# Nanobody substitutions against ATP synthase subunit delta

The target is ATP synthase subunit delta from Erysipelothrix, possibly a single domain of it.

Target sequence: MLMIISTKVYAEALYQVGVETRKPLEFYEALQTFQEFLNDEEFNRIMVATFLDQNALTPVWNELGKIFPQEVVKFLGMIQDAKLMSDFSRVLREYRDFLEEGKHLNVVEVTSPKVLTEDEKGQLMHNLKTRYEGVFEVAYHVDDSLINGLVVRVNHDIYDTSIKSKLDRILNQGGLENE

Starting nanobody, numbered sequentially: QVQLQESGGGLVQAGGSLRLSCAASERTLSDYAMGWFRQGPGKEREFAAAISRAGISTYYADSVKGRFTISRDNDKNTVYLQMNSLKPDDTAVYYCAAAFSVPIRALRKREAYDYWGQGTQVTVSS

All structures and binding effects here are computed predictions, not laboratory measurements.

## 1. What does I56K do in the binder's CDR2?

In the starting design, our first reference, I56 rests against target E26, E29, A30 and F68. Lysine is predicted to diminish binding and is dropped. The variant has no reliable pose, but this partly nonpolar patch may suit a hydrophobic side chain better than a charge, despite the nearby glutamates.

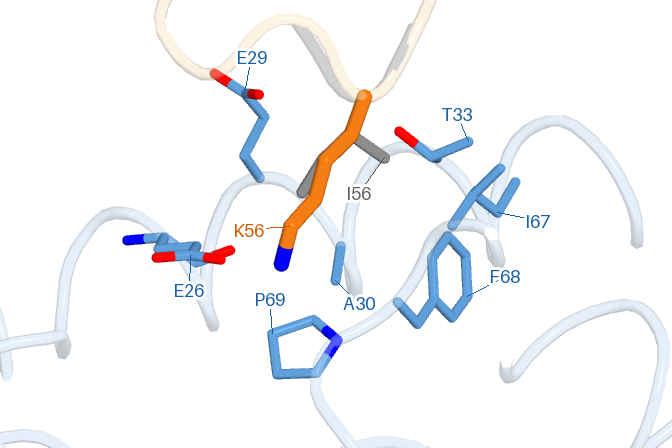
I56K overlaid on the reference pose, with the old side chain gray, the new one orange, and target residues including E26, E29, A30 and F68 blue. Only one of the repeated predictions is pictured each time, with dashes for its possible hydrogen bonds; a bond that most other predictions lack is treated as absent in the text.

## 2. How does S57L fare?

The binder's S57, also in CDR2, hydrogen-bonds to target T33. With leucine the modelled interaction gets weaker, so serine stays. The complex is too uncertain to read contacts from, though leucine may be too bulky here.

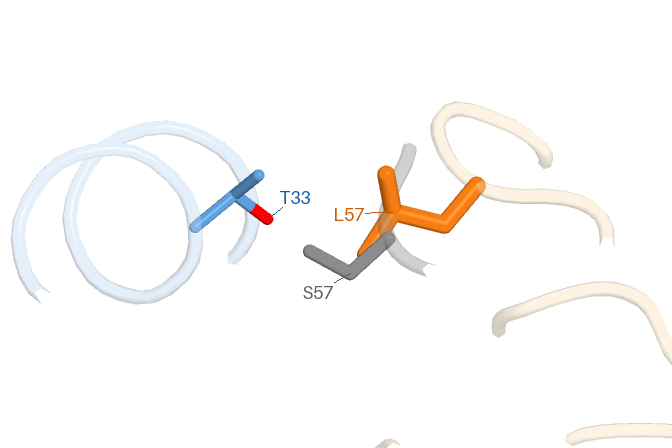
S57L beside target T33.

## 3. What happens with A54F and I104V together?

Binder A54 makes a backbone hydrogen bond to target E29, while I104 in CDR3 only grazes target E36. The pair is predicted to boost binding greatly and becomes the reference.

F54 keeps the backbone bond and lies against target L25, E26 and E29. V104 packs against target Q32 and hydrogen-bonds to it through the backbone. Binder S101 gains contact with target F136, while binder R105 loses its salt bridge to E36. Closer packing along the target helix probably helps, but neither substitution can be credited alone.

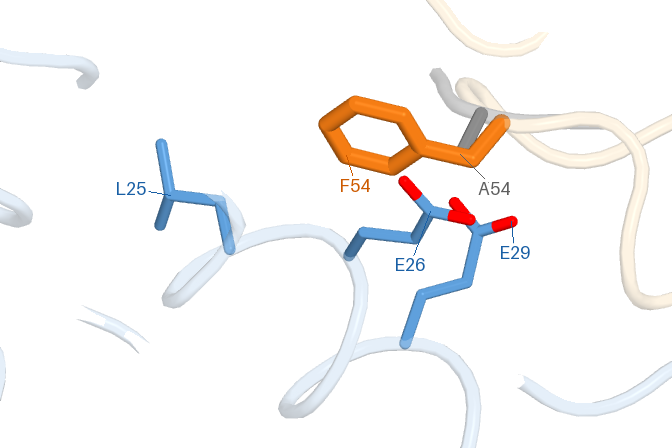
A54F with target L25, E26 and E29.

## 4. What is the effect of F54T with G55A?

Binder F54 covers target L25, E26 and E29, and both it and G55 bond to E29 through the backbone. The modelled interaction gets much weaker, and the reference stands.

T54 adds a hydrogen bond to E29 but no longer reaches L25. A55 and its neighbour I56 lose their backbone bonds to E29. Lost nonpolar contact, a disturbed loop or both could be responsible.

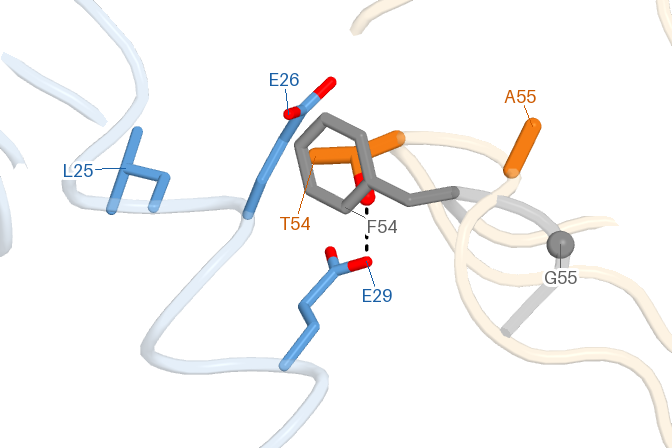
F54T and G55A with target L25, E26 and E29.

## 5. What does I56P change?

Binder I56 now contacts target E29, A30, T33 and F68, with a backbone hydrogen bond to E29. Proline is predicted to diminish binding sharply and is set aside. No dependable pose emerges. Proline lacks a backbone NH and restricts loop shape, which probably disrupts the grip on E29.

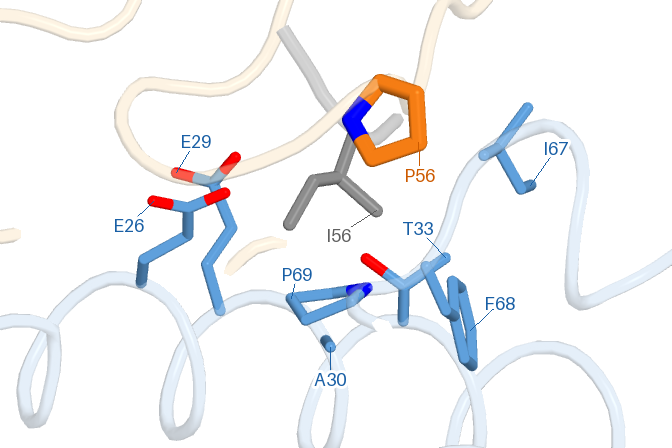
I56P overlaid on the reference pose, near target E29, A30, T33 and F68.

## 6. How do F54S and V104S fare as a pair?

Binder F54 lies on target L25, E26 and E29, and V104 on target Q32. The two serines make the modelled interaction far weaker, and neither is kept. The binder cannot be placed with confidence. Removing nonpolar surface from two loops at once is a plausible cause.

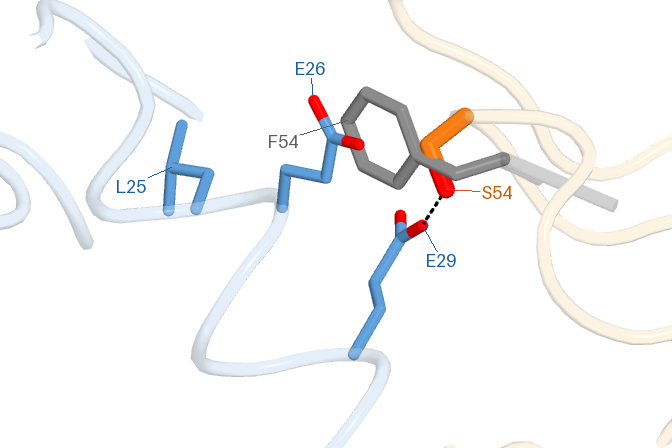
F54S with target L25, E26 and E29.

## 7. What follows from G55L?

The binder's G55 offers target E29 a backbone hydrogen bond. A large drop in binding is predicted, so glycine remains. L55 hardly meets E29, and a new salt bridge from binder R108 to target E36 does not compensate. The loop may need a backbone shape that glycine adopts most easily.

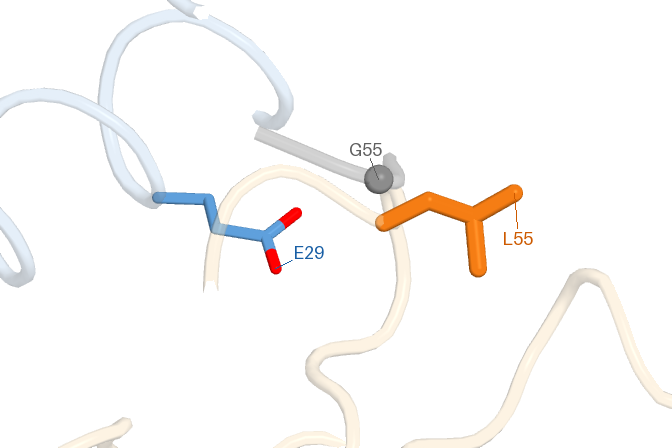
G55L beside target E29.

## 8. And what about G55V?

This round replaces the same glycine, bonded to target E29, with a branched side chain. The modelled interaction again gets much weaker, leaving the reference unchanged. V55 keeps the backbone bond, so the contacts do not explain the loss. Backbone strain would fit the alanine, leucine and valine results alike.

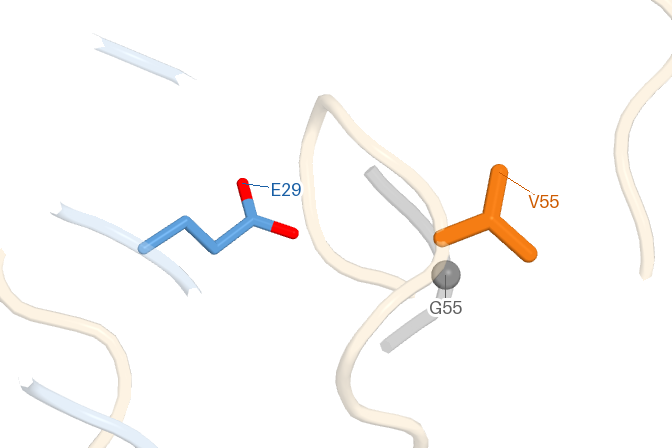
G55V beside target E29.

## 9. What do S52G and Y59W do together?

In CDR2, binder S52 touches and hydrogen-bonds to target E29, while Y59 just brushes target E36. These substitutions are predicted to boost binding, and both are carried forward.

G52 largely lets go of E29, but binder S57 gains packing and a backbone bond there, and I56 reaches target P69. W59 lies against target E36 and F37. Glycine may let the loop settle while tryptophan covers more helix, though their shares cannot be separated.

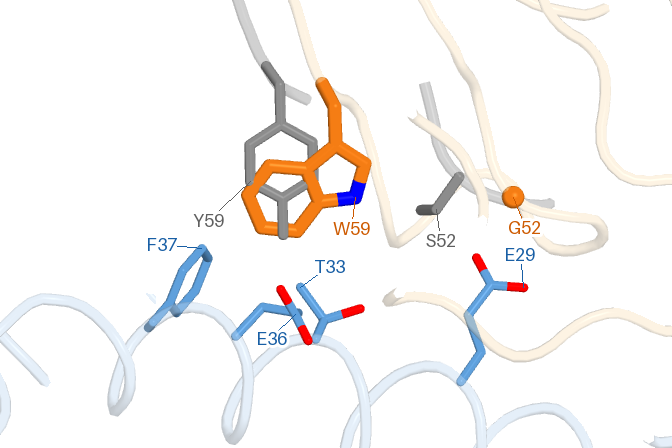
S52G and Y59W with target E29, T33, E36 and F37.

## 10. What is the effect of S57N?

Binder S57 sits against target E29 and T33, bonding to E29 through its backbone and to T33 through its hydroxyl. Asparagine gives a weaker modelled interaction and is not kept.

N57 loses the T33 bond, binder I56 leaves target E26 and P69, and W59 leaves target F37. As with leucine, a larger side chain may crowd the loop.

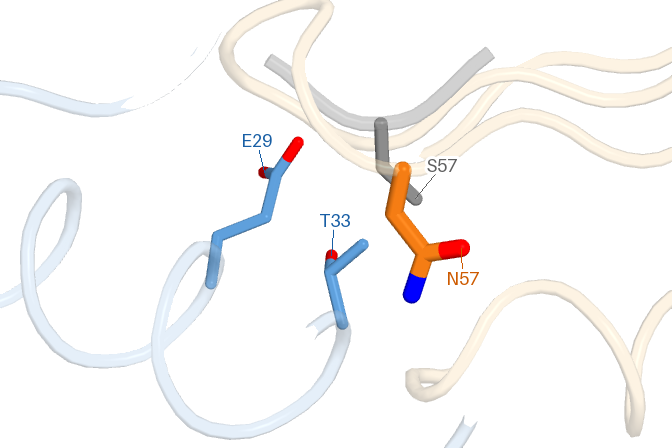
S57N with target E29 and T33.

## 11. What happens when S57R accompanies W59H?

Binder S57 contacts target E29 and T33, and W59 rests on target E36 and F37. The combination is predicted to diminish binding severely, so the reference holds.

R57 forms a salt bridge with E36 but leaves T33, and H59 scarcely reaches E36. Binder I56 again loses target E26 and P69. The new charge pair apparently cannot offset the lost packing, for which either substitution could be responsible.

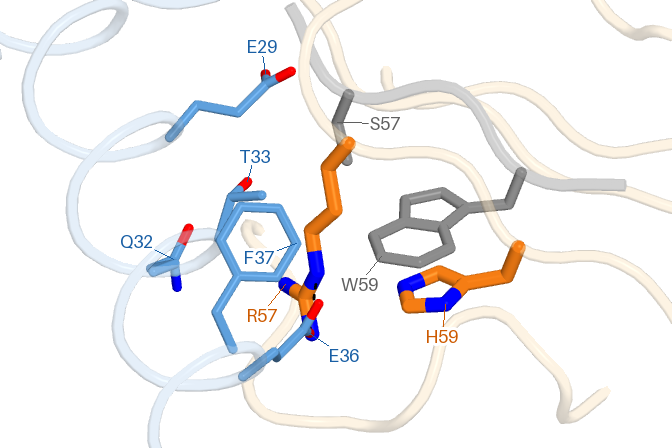
S57R and W59H with target E29, T33, E36 and F37.

## 12. What does S57A change?

This substitution removes the binder hydroxyl that bonds to target T33. Predicted binding is about the same, and the reference keeps serine. A57 retains the packing and backbone bond to target E29, while binder W59 picks up T33. Small size therefore seems to matter more here than the hydroxyl.

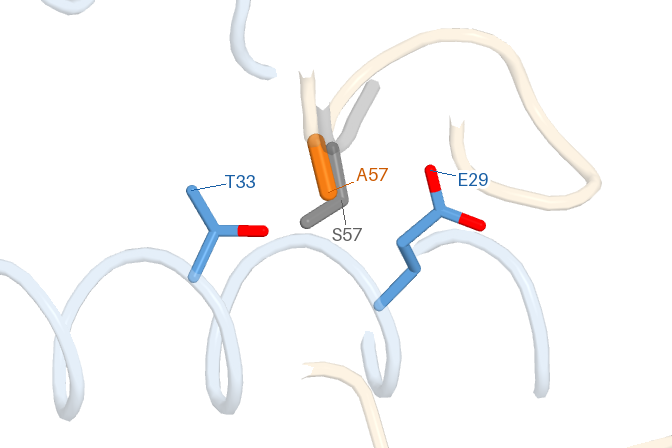
S57A with target E29 and T33.

## 13. How do W59L and V104T fare?

Binder W59 covers target E36 and F37. V104 touches target E29 and Q32, with a backbone bond to Q32. The modelled interaction gets weaker, and both substitutions are discarded.

L59 finds no lasting contact, T104 only skims Q32, and binder R108 loses a salt bridge to E36. Leucine may lack reach, and threonine may be too polar despite its valine-like shape.

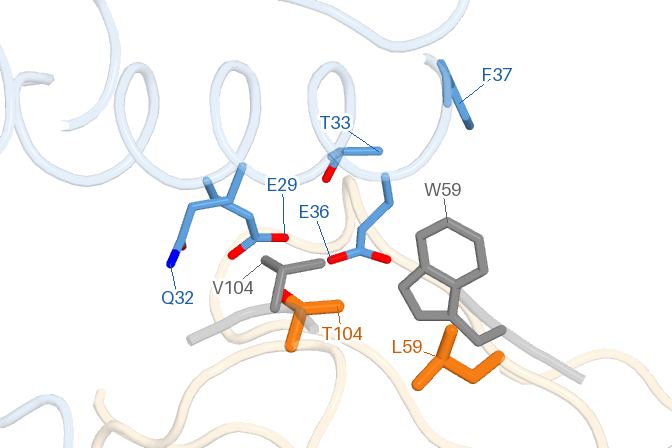
W59L and V104T with target E29, Q32, E36 and F37.

## 14. What follows from R53K with I56F?

Binder R53 and I56 both make backbone bonds to target E29, and I56 also nestles among target E26, A30, F68 and P69. A steep loss of binding is predicted, and the reference stays. With no trustworthy pose, the cause is uncertain. The aromatic ring may not fit isoleucine's space, but R53K could also contribute.

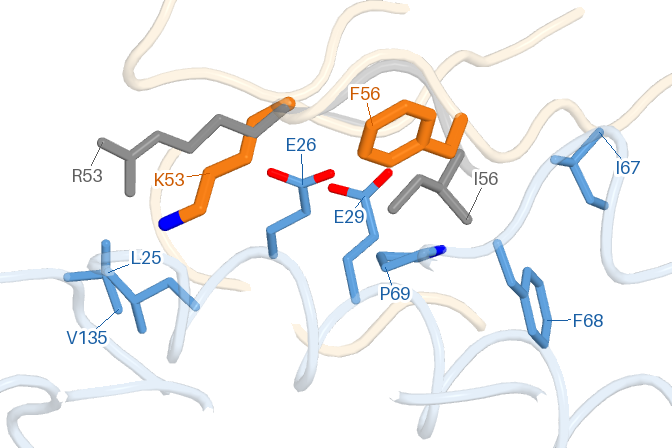
R53K and I56F overlaid on the reference pose, near target E26, E29, F68 and P69.

## 15. What does P103D do in CDR3?

The binder's P103 packs against E137 on a target strand. Aspartate is predicted to boost binding, and this variant becomes the reference.

D103 stays against E137, although their like charges should repel. Binder S101 moves its hydrogen bond from the backbone of target F136 to that of V138, and V102 gains a backbone bond to target Q32. In CDR2, the S57 bond to target T33 and the W59 contact with target F37 disappear. Removing proline may let CDR3 fit better, but the contacts do not show why aspartate would suit.

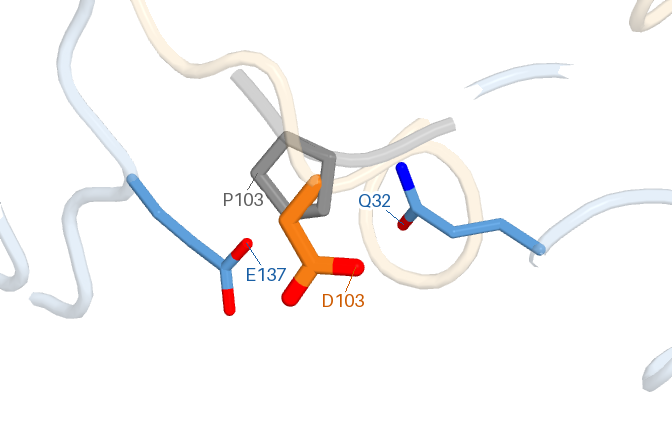
P103D with target Q32 and E137.

## 16. What is the effect of G52V?

Binder G52 makes only a glancing contact with target E29. With valine the modelled interaction gets far weaker, so glycine is retained.

V52 packs against E29, but binder S57 loses its packing and backbone bond there, and I56 leaves target P69. These are contacts gained in round 9, suggesting that a side chain at 52 keeps the loop from settling.

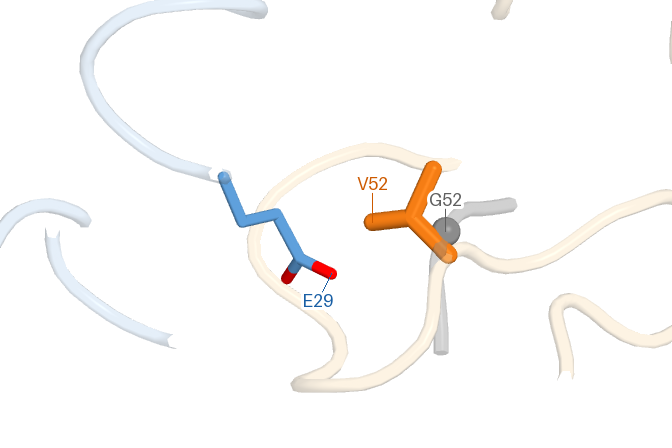
G52V beside target E29.

## 17. What does R108K change?

In CDR3, binder R108 forms a salt bridge with target E36. Lysine leaves predicted binding essentially unchanged, and arginine stays. K108 has no persistent target contact, while binder R105 gains a salt bridge to target E137. Either the original bridge matters little or the new one offsets its loss.

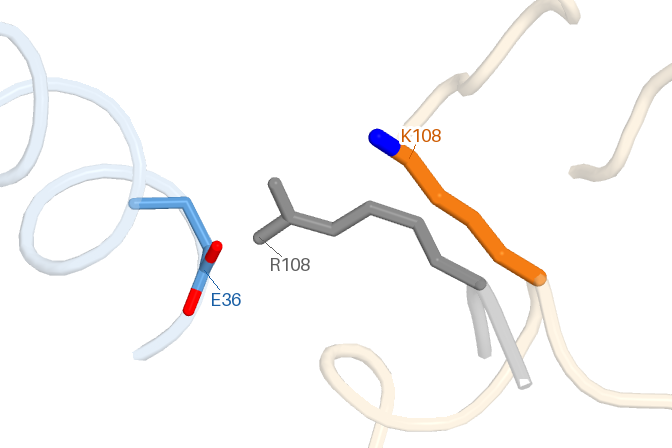
R108K beside target E36.

## What does this target want from a binder?

The best design comes from round 15 and carries S52G, A54F, Y59W, P103D and I104V. Its modelled interaction is far stronger than the starting design's, and its interface is confidently predicted.

Final sequence: QVQLQESGGGLVQAGGSLRLSCAASERTLSDYAMGWFRQGPGKEREFAAAIGRFGISTWYADSVKGRFTISRDNDKNTVYLQMNSLKPDDTAVYYCAAAFSVDVRALRKREAYDYWGQGTQVTVSS

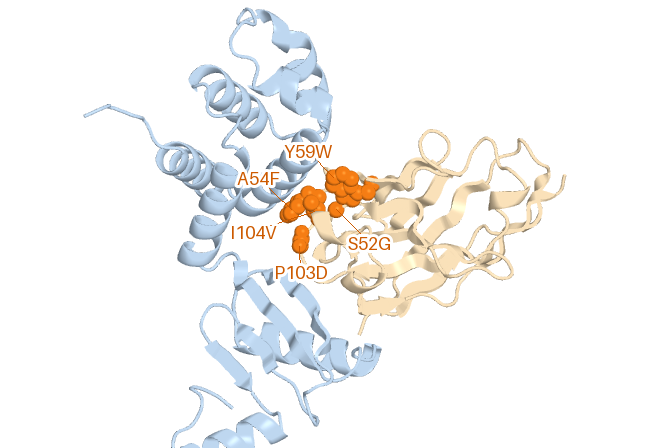
The final complex, with the target pale blue, the binder pale orange and side chains that differ from the start as orange spheres.

The predictions favor a CDR2 whose backbone, from R53 to S57, hydrogen-bonds to target E29. That loop appears to need glycine at 52 and 55 and a small serine or alanine at 57. Around it, they favor hydrophobic packing: binder F54 on target L25 and E26, I56 by A30, F68 and P69, W59 on E36, and V104 on Q32. The evidence at 54, 59 and 104 comes only from paired substitutions.

In CDR3, binder residues 100 to 103 lie along target V135 to V138, and aspartate is favored over proline at 103. Binder F100 also touches target M125 and K129, E111 and Y113 bond to K121, and D114 bonds to Y140, though these positions are untested.

The predictions argue against side chains at 52 or 55, lysine or proline at 56, bulk at 57, and trading the hydrophobic contacts for smaller or more polar residues. Although the site is rich in glutamates, neither added positive charge tried here is predicted to help.